The target is pyridoxamine 5'-phosphate oxidase from Desulfuromonas sp.

Target sequence: MNEESLLTAFDNHNGPGVIASSDGKGEVNAAVFGSVRRLDDQHVAMALGEGRTLDNLKVNGRAVYLFYREGKTVLEWQGARLYLDVVRFEDEGGLFASLVAEAEQQAGKMAARMLRCAVVFRIDSVRPLIDFGA

Starting minibinder sequence: KTLREYEREFLDKMLEEFEKNGDSEGNKRSFYLFLIFFAQFVDRMRDLDKAGDEEAIEKYFKYIMEDD

Predicted starting complex, target first:
């Protein structure tokens, strides 16, 4: 499966996924998120609140976003792993405001208030959910 | 106040806001996001409680629950 097909699967995924992060010193974390937005061919963004994921990304800008949806057989499972590098954090501005507004519309004012900043990621590489490799 | 009481208050108000915004049938994406935000709130509160930081718990909760 090529990168374009995997990014199309990302664009069509309208459900939860997992962000894996690390403090860069051996401690890892994984948490569920549902608001990762494609910005362009090379970037995705999300809004984050206070927590281990944001703490990790501020000290170690490497992450993996994993999403999947089960199919009736293993061959029909969909998903991918996006390997991400933090480019910047935005605690104001149009992108952050847009992500907060989306959260408010879809999940309410309390959810929106949890958000502290937008994180913009560069997509370093994309792997299939199941990589049969060579 | 216990973590369960904080969680119950958050859940009750979050559900009220969700229903007030006019999605009486629910949207699958909105339902997933509701669950995800609730889980994130619980995780944050449990981390603050494990650290013994009662002042941070009250500050975080008050900020989220207040209308400004």
């Amino acid at each position: 499966m090529n990168e374009e097909s995997l990014l199309t699967a990302f664009d069509n995924h309208n459900g939860p996924g997992v962000i894996a992060s690390s403090d860069g010193k051996g401690e890892v974390n994984a948490a569920v998120f549902g608001s990762v937005r494609r910005l362009d061919d090379q970037h995705v963004a999300m809004a984050l609140g206070e927590g281990r994921t944001l703490d990790n990304l501020k000290v170690n800008g490497r992450a993996v976003y994993l999403f999947y949806r089960e199919g009736k057989t293993v061959l029909e499972w969909q998903g991918a792993r996006l390997y991400l590098d933090v480019v910047r954090f935005e605690d104001e501005g149009g992108l952050f405001a847009s992500l907060v507004a989306e959260a408010e519309q879809q999940a309410g004012k309390m959810a929106a208030r949890m958000l502290r900043c937008a994180v913009v990621f560069r997509i370093d590489s994309v792997r299939p959910l199941i990589d049969f490799g060579a | 106040k216990t973590l369960r009481e904080y969680e119950r208050e958050f859940l009750d108000k979050m559900l009220e806001e969700f229903e007030k915004n006019g999605d009486s049938e629910g949207n699958k994406r909105s339902f997933y996001l509701f669950l995800i935000f609730f889980a994130q709130f619980v995780d944050r509160m449990r981390d603050l409680d494990k650290a013994g930081d009662e002042e941070a718990i009250e500050k975080y909760f008050k900020y989220i629950m207040e209308d400004d």

All structures and outcomes here are computed, not measured by experiment.

## Mutant 1

Q: Should we expect I36->K, M65->F and D67->N in the binder to boost binding?

A: No, a steep decline is predicted, and the starting design remains the current lead. In helix 2, I36 rests against target P16, V32 and F33, while M65 in helix 3 meets target M110 and D67 grazes target R113. The mutant cannot be placed reliably. A charged lysine in that nonpolar patch is a plausible cause, though it is not tested alone.

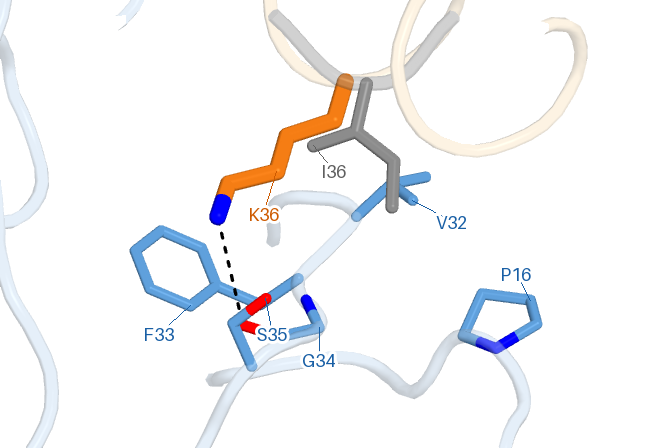
I36->K, with the old side chain gray, the new one orange, and target P16, V32 and F33 blue. Only one of the repeated predictions is pictured each time, with dashes for its possible hydrogen bonds; the text counts only contacts that most of the models share.

## Mutant 2

Q: What is your view: do M14->H and D23->L push affinity up or down?

A: Up, by prediction, and this becomes the current lead. Binder position 14, in helix 1, touches target M110 either way. Loop residue D23 has no steady partner, whereas leucine reaches target Q106. That added packing may help, but either mutation could be responsible.

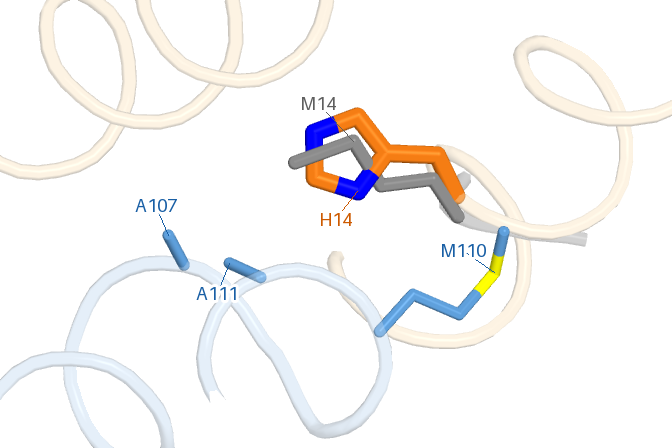
M14->H beside target A107, M110 and A111.

## Mutant 3

Q: Can N21->D and I64->Y be regarded as beneficial for engaging the target?

A: No, they are predicted to be detrimental. Binder position 21 trades a hydrogen bond to the backbone of target E104 for contact with K109. In helix 3, the tyrosine keeps target R113 and M114 and hydrogen-bonds to R116, but leaves M110. Binder K13 and E17 also lose that methionine, so poorer coverage of it may matter.

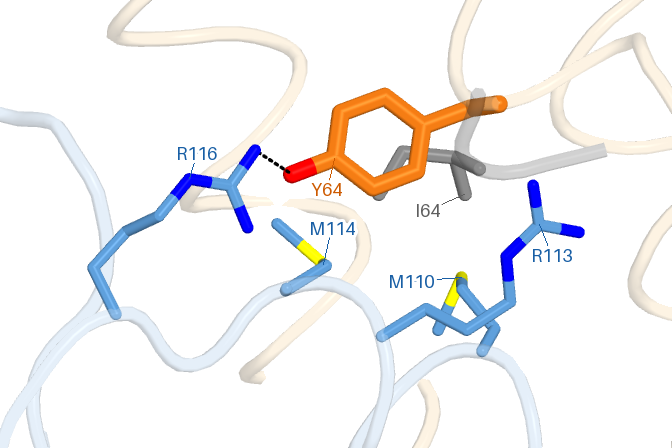
I64->Y with target M110, R113, M114 and R116.

## Mutant 4

Q: Imagine the current lead with only F37->L and E66->Q changed. How would its affinity compare?

A: Much lower affinity is predicted. From helix 2, F37 spans target A103, A107, A111, M114 and L115; leucine reaches only A111 and M114. Binder Q66 keeps its backbone hydrogen bond to target R113, so an underfilled hydrophobic patch seems the likelier cause.

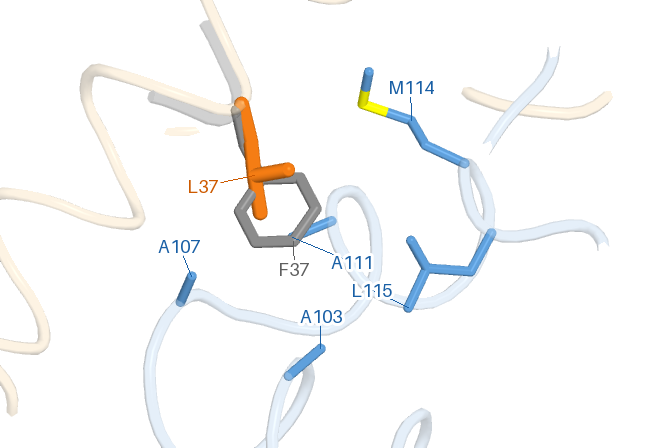
F37->L among target A103, A107, A111, M114 and L115.

## Mutant 5

Q: Should we expect I64->E to strengthen binding?

A: No, expect a decline. Glutamate forms a salt bridge with target R116 and still touches M114, but gives up the isoleucine's packing against M110 and R113. A charge pair apparently cannot repay the lost nonpolar contact here.

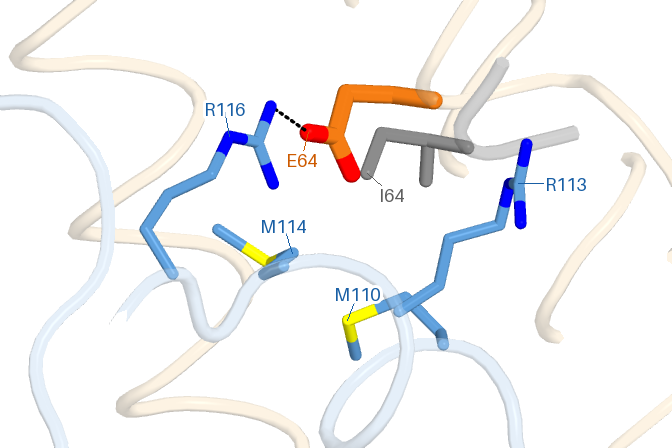
I64->E with target M110, R113, M114 and R116.

## Mutant 6

Q: Would you say R44->Y moves affinity up or down?

A: Up, in the model, and the tyrosine joins the current lead. This helix 2 position loses its salt bridge to target E50 but still lies against that residue. Elsewhere, binder Y32 gains hydrogen bonds to the target backbone at N14 and G15. The ring may seat the helix better than the flexible arginine does.

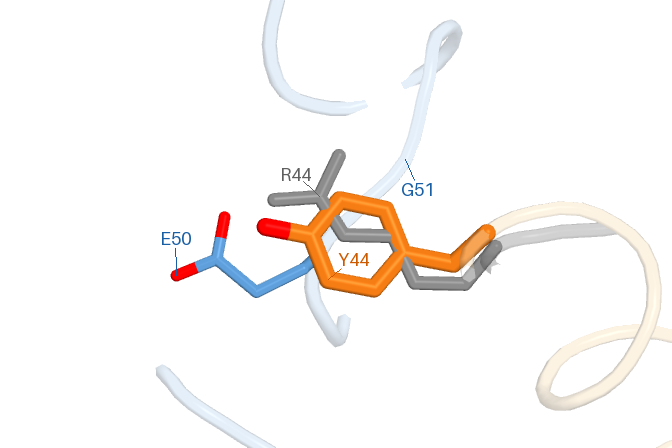
R44->Y near target E50 and G51.

## Mutant 7

Q: Can we count I36->M and D47->A as beneficial?

A: No, they are computed to be highly detrimental. Methionine keeps the isoleucine's contacts with target V32 and F33, but alanine, further along helix 2, removes the salt bridge to target R52. Binder R29 also loses its bridge to target E102. The lost charge pairs may explain the fall, though methionine could also fit less well.

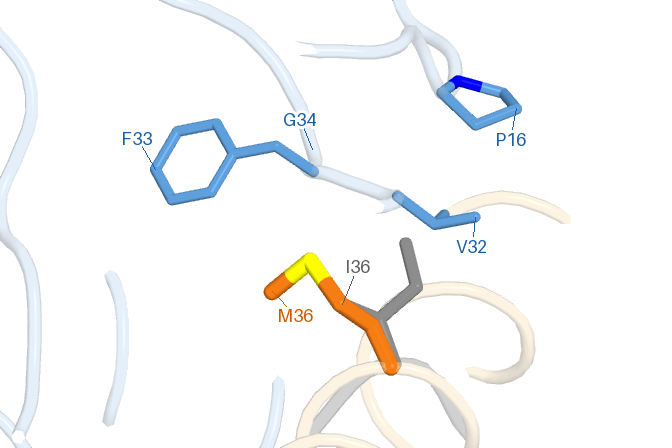
I36->M beside target P16, V32 and F33.

## Mutant 8

Q: Picture a binder that differs from the current lead only by H14->V. How does its affinity compare?

A: It is predicted to be far lower. Both side chains touch target M110, and the changes elsewhere, such as binder F37 leaving target A103, are modest. The contacts do not explain so large a drop.

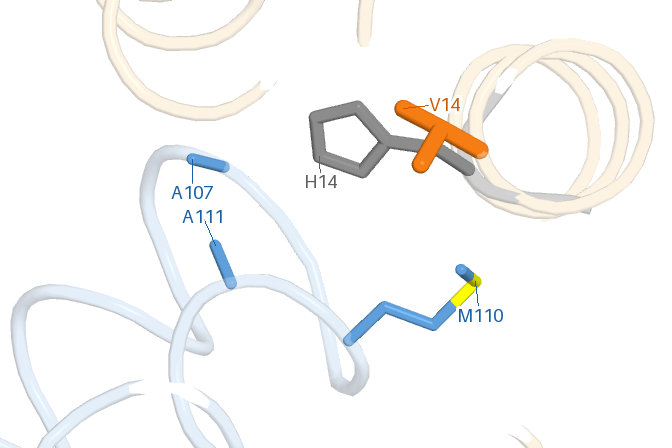
H14->V beside target A107, M110 and A111.

## Mutant 9

Q: Should we expect a boost from F18->M and Q40->A?

A: No, expect weaker binding. In helix 1, F18 only brushes target Q106 and A107, and methionine finds no lasting contact. In helix 2, Q40 hydrogen-bonds to the backbone of target V32 and leans on F33. Alanine does neither, which is probably the greater loss.

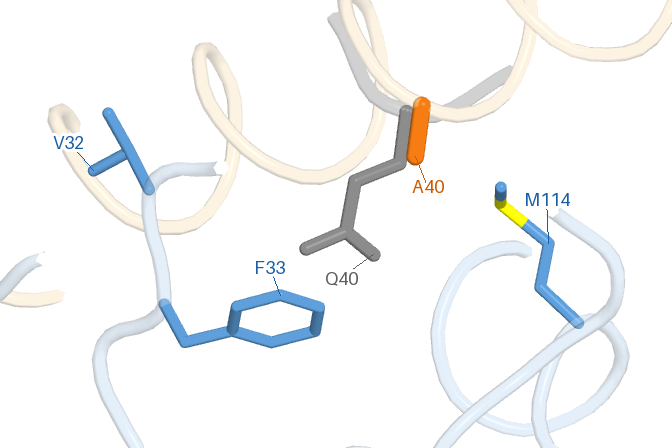
Q40->A with target V32, F33 and M114.

## Mutant 10

Q: Which way do K13->L, S30->A and F37->Y push affinity?

A: Down, by prediction. Leucine keeps the lysine's contact with target M110, and tyrosine keeps the phenylalanine's partners. Alanine, however, loses the serine's hydrogen bonds to target Q106. That loss, or a hydroxyl brought into a nonpolar patch, could account for the result.

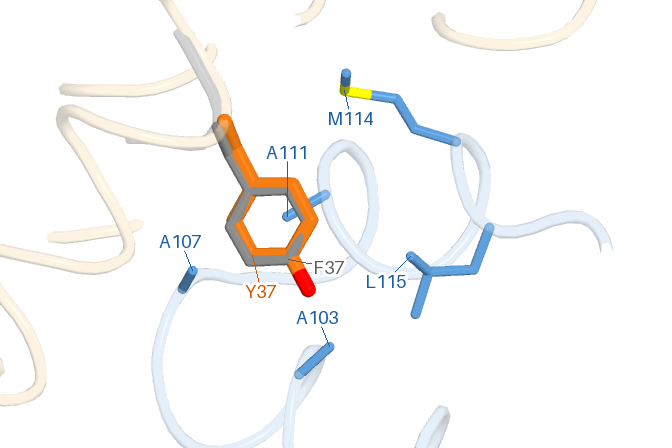
F37->Y among target A103, A107, A111, M114 and L115.

## Mutant 11

Q: Can E17->P and D47->T be considered helpful for binding?

A: No, the modelled effect is severely harmful. Binder E17 only skims target K109, and proline makes no steady contact, but it may distort helix 1. Threonine forfeits the salt bridge to target R52. Either could contribute.

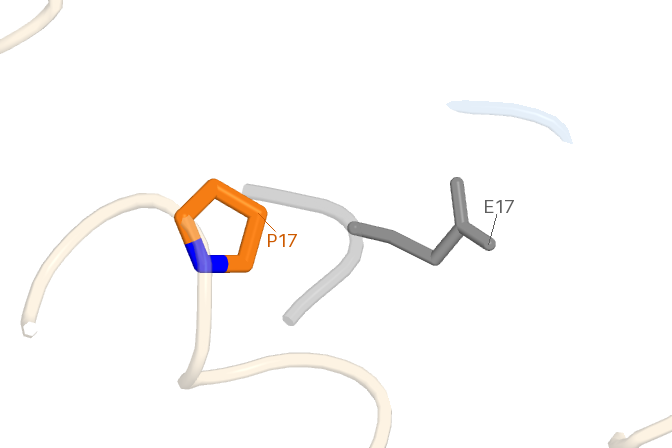
E17->P, with the old binder laid onto the new pose.

## Mutant 12

Q: Suppose we change only L15->A and S24->P. How would affinity compare with the current lead's?

A: Far lower affinity is predicted. Neither original residue holds a steady contact with the target, yet no dependable binding arrangement emerges. The cause may lie within the binder, through weaker packing of helix 1 or a constrained loop after it.

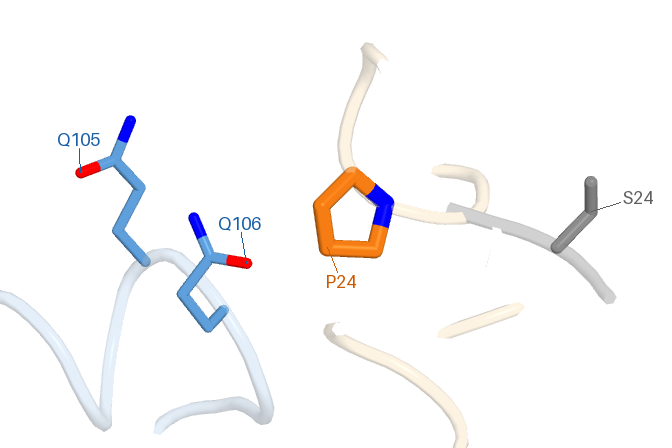
S24->P laid onto the earlier design's pose, near target Q105 and Q106.

## Mutant 13

Q: Should we expect F37->R and M65->H to improve binding?

A: No, expect a sharp decline. Arginine hydrogen-bonds to the backbone of target A111 but abandons A103, A107 and L115, while histidine loses a faint contact with target M110. Binder Q40 also lets go of target V32 and F33. A charge seems poorly suited to the hydrophobic site that F37 fills.

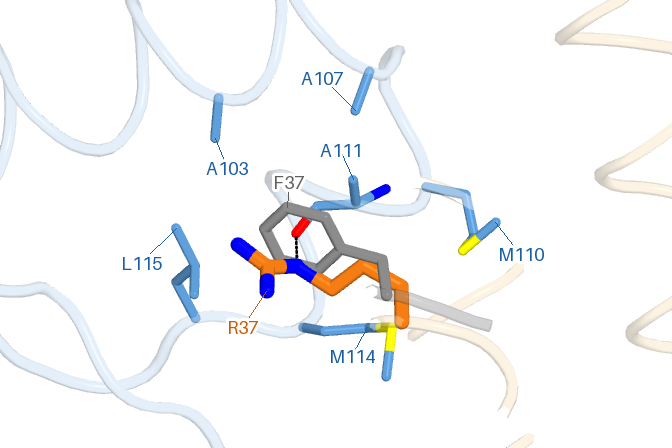
F37->R among target A103, A107, A111, M114 and L115.

## Mutant 14

Q: In your opinion, do E7->I, E16->K and L33->N raise or lower affinity?

A: They lower it, according to the prediction. Binder positions 7 and 16 have no steady target partner before or after. In helix 2, asparagine exchanges the leucine's packing against target G34 and Q106 for a hydrogen bond to Q106. Nearby binder R29 and S30 lose polar contacts, but the cause is not isolated.

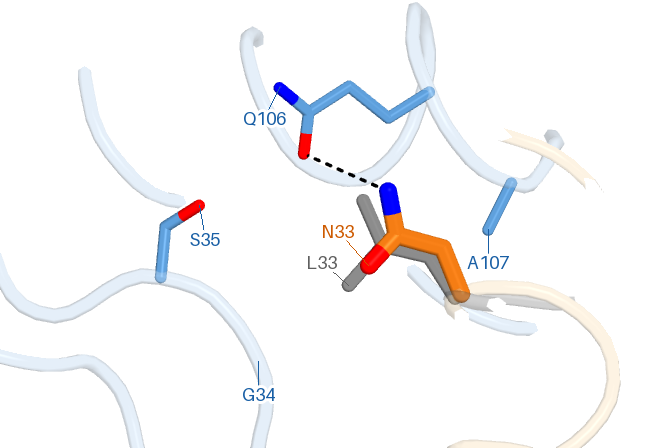
L33->N near target G34, S35, Q106 and A107.

## Mutant 15

Q: Can E25->L, L33->N and E66->K be regarded as beneficial?

A: Yes, a benefit is predicted, and all three enter the current lead. Loop position 25 stays without a steady partner, and binder N33 rests against target Q106 but leaves G34. Binder K66 keeps the backbone hydrogen bond to target R113 and adds packing there, while binder L23 reaches target A107. The asparagine and the losses at binder R29 and S30 also occur in mutant 14, so the accompanying mutations probably make the difference.

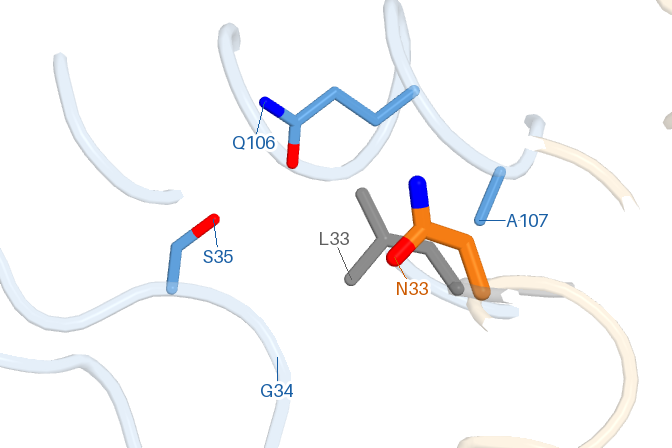
L33->N with target G34, S35, Q106 and A107.

## Mutant 16

Q: Imagine the current lead carrying Q40->A and Y44->R. Where would its affinity stand?

A: Much lower, as modelled. Arginine restores the salt bridge to target E50, but alanine again gives up target V32 and F33. Mutants 6 and 9 suggest that both mutations carry a cost.

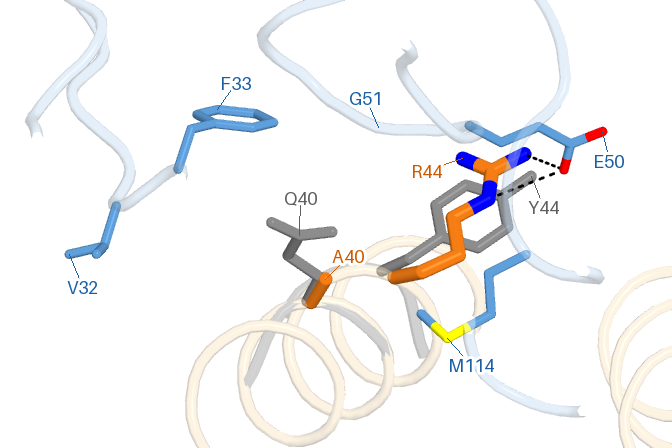
Y44->R and Q40->A with target V32, F33, E50 and M114.

## Mutant 17

Q: Should we expect F18->M and K28->E to tighten binding?

A: No, a decline is expected. Binder position 18 touches target A107 with either side chain, and position 28 has no steady partner either way. The harm may be indirect: binder N21 loses its hydrogen bond to target E104, and binder N33 leaves target Q106.

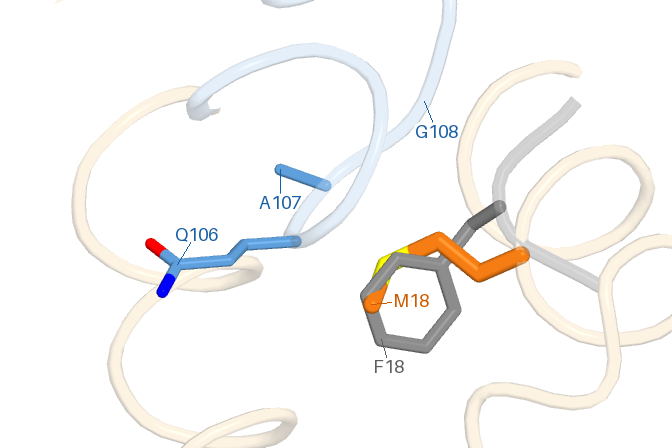
F18->M beside target Q106, A107 and G108.

## Mutant 18

Q: Do you think L23->Y sends affinity up or down?

A: Down, by prediction. Leucine lies against target Q106 and A107, whereas tyrosine covers Q105 and Q106 and hydrogen-bonds to the Q105 backbone. The smaller aliphatic side chain may fit better, though contacts gained elsewhere leave the reason uncertain.

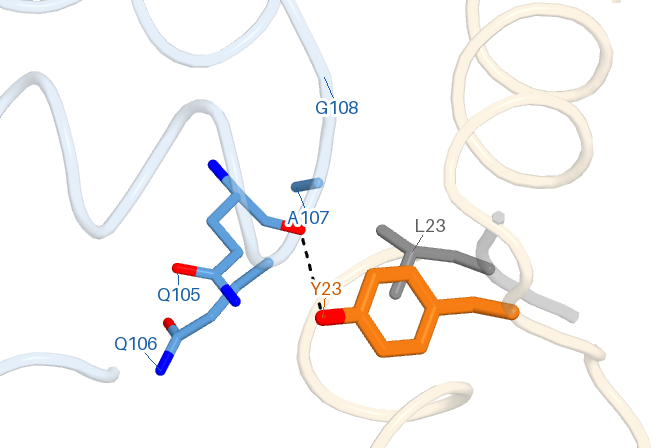
L23->Y beside target Q105, Q106 and A107.

## Mutant 19

Q: Can K13->E and I64->D be called beneficial for engaging the target?

A: No, they are predicted to be strongly detrimental. Binder K13 lies against target M110, and binder I64 against target R113 and M114; the mutant yields no trustworthy complex. Carboxylates probably suit this methionine-rich surface poorly, as mutant 5 also suggests.

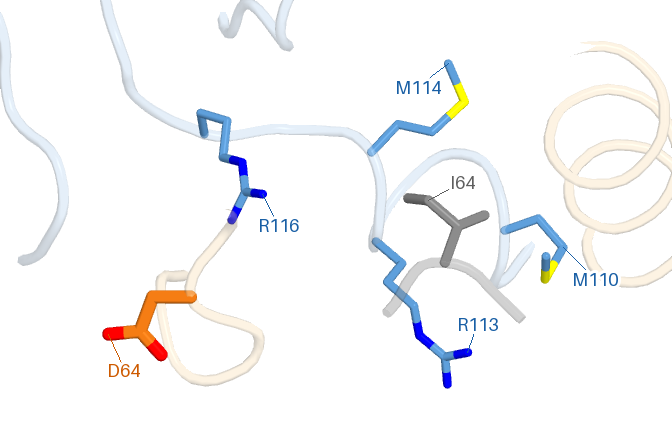
I64->D laid onto the earlier design's pose, with target M110, R113, M114 and R116.

## What the target wants

The best design is mutant 15, which carries M14->H, D23->L, E25->L, L33->N, R44->Y and E66->K and is predicted to bind far better than the start.

Final sequence: KTLREYEREFLDKHLEEFEKNGLSLGNKRSFYNFLIFFAQFVDYMRDLDKAGDEEAIEKYFKYIMKDD

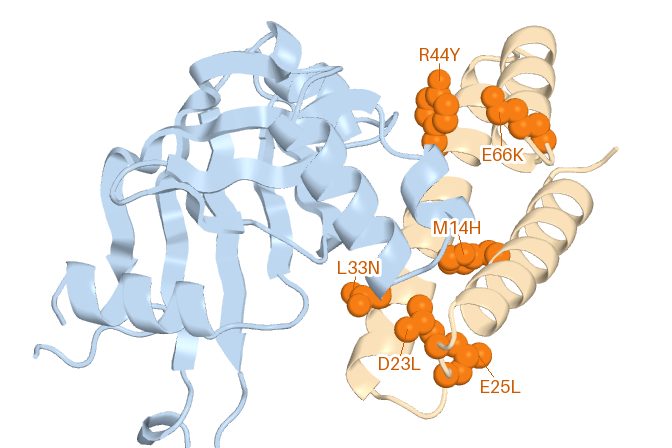
The final complex, with the target pale blue, the binder pale orange and the side chains that differ from the start as orange spheres.

The predictions favor nonpolar coverage of the target surface around A107, M110, A111 and M114. Binder F37 sits at its center, supported by F10, F18, F41 and I64. At the edge, they prefer histidine to valine at binder position 14 and leucine to tyrosine at 23.

Along binder helix 2, they favor I36 against target V32 and F33, a glutamine at 40 to hydrogen-bond with the target backbone, a tyrosine at 44 against target E50, and an aspartate at 47 paired with target R52. Support for positions 36, 37, 40 and 47 comes from combined mutations and is less certain.

The predictions argue against charges at binder positions 36, 37 and 64, smaller side chains at 37 and 40, and prolines at 17 and 24, although only I64->E among these is tested alone. They also caution against giving up snug packing merely to gain a salt bridge or hydrogen bond.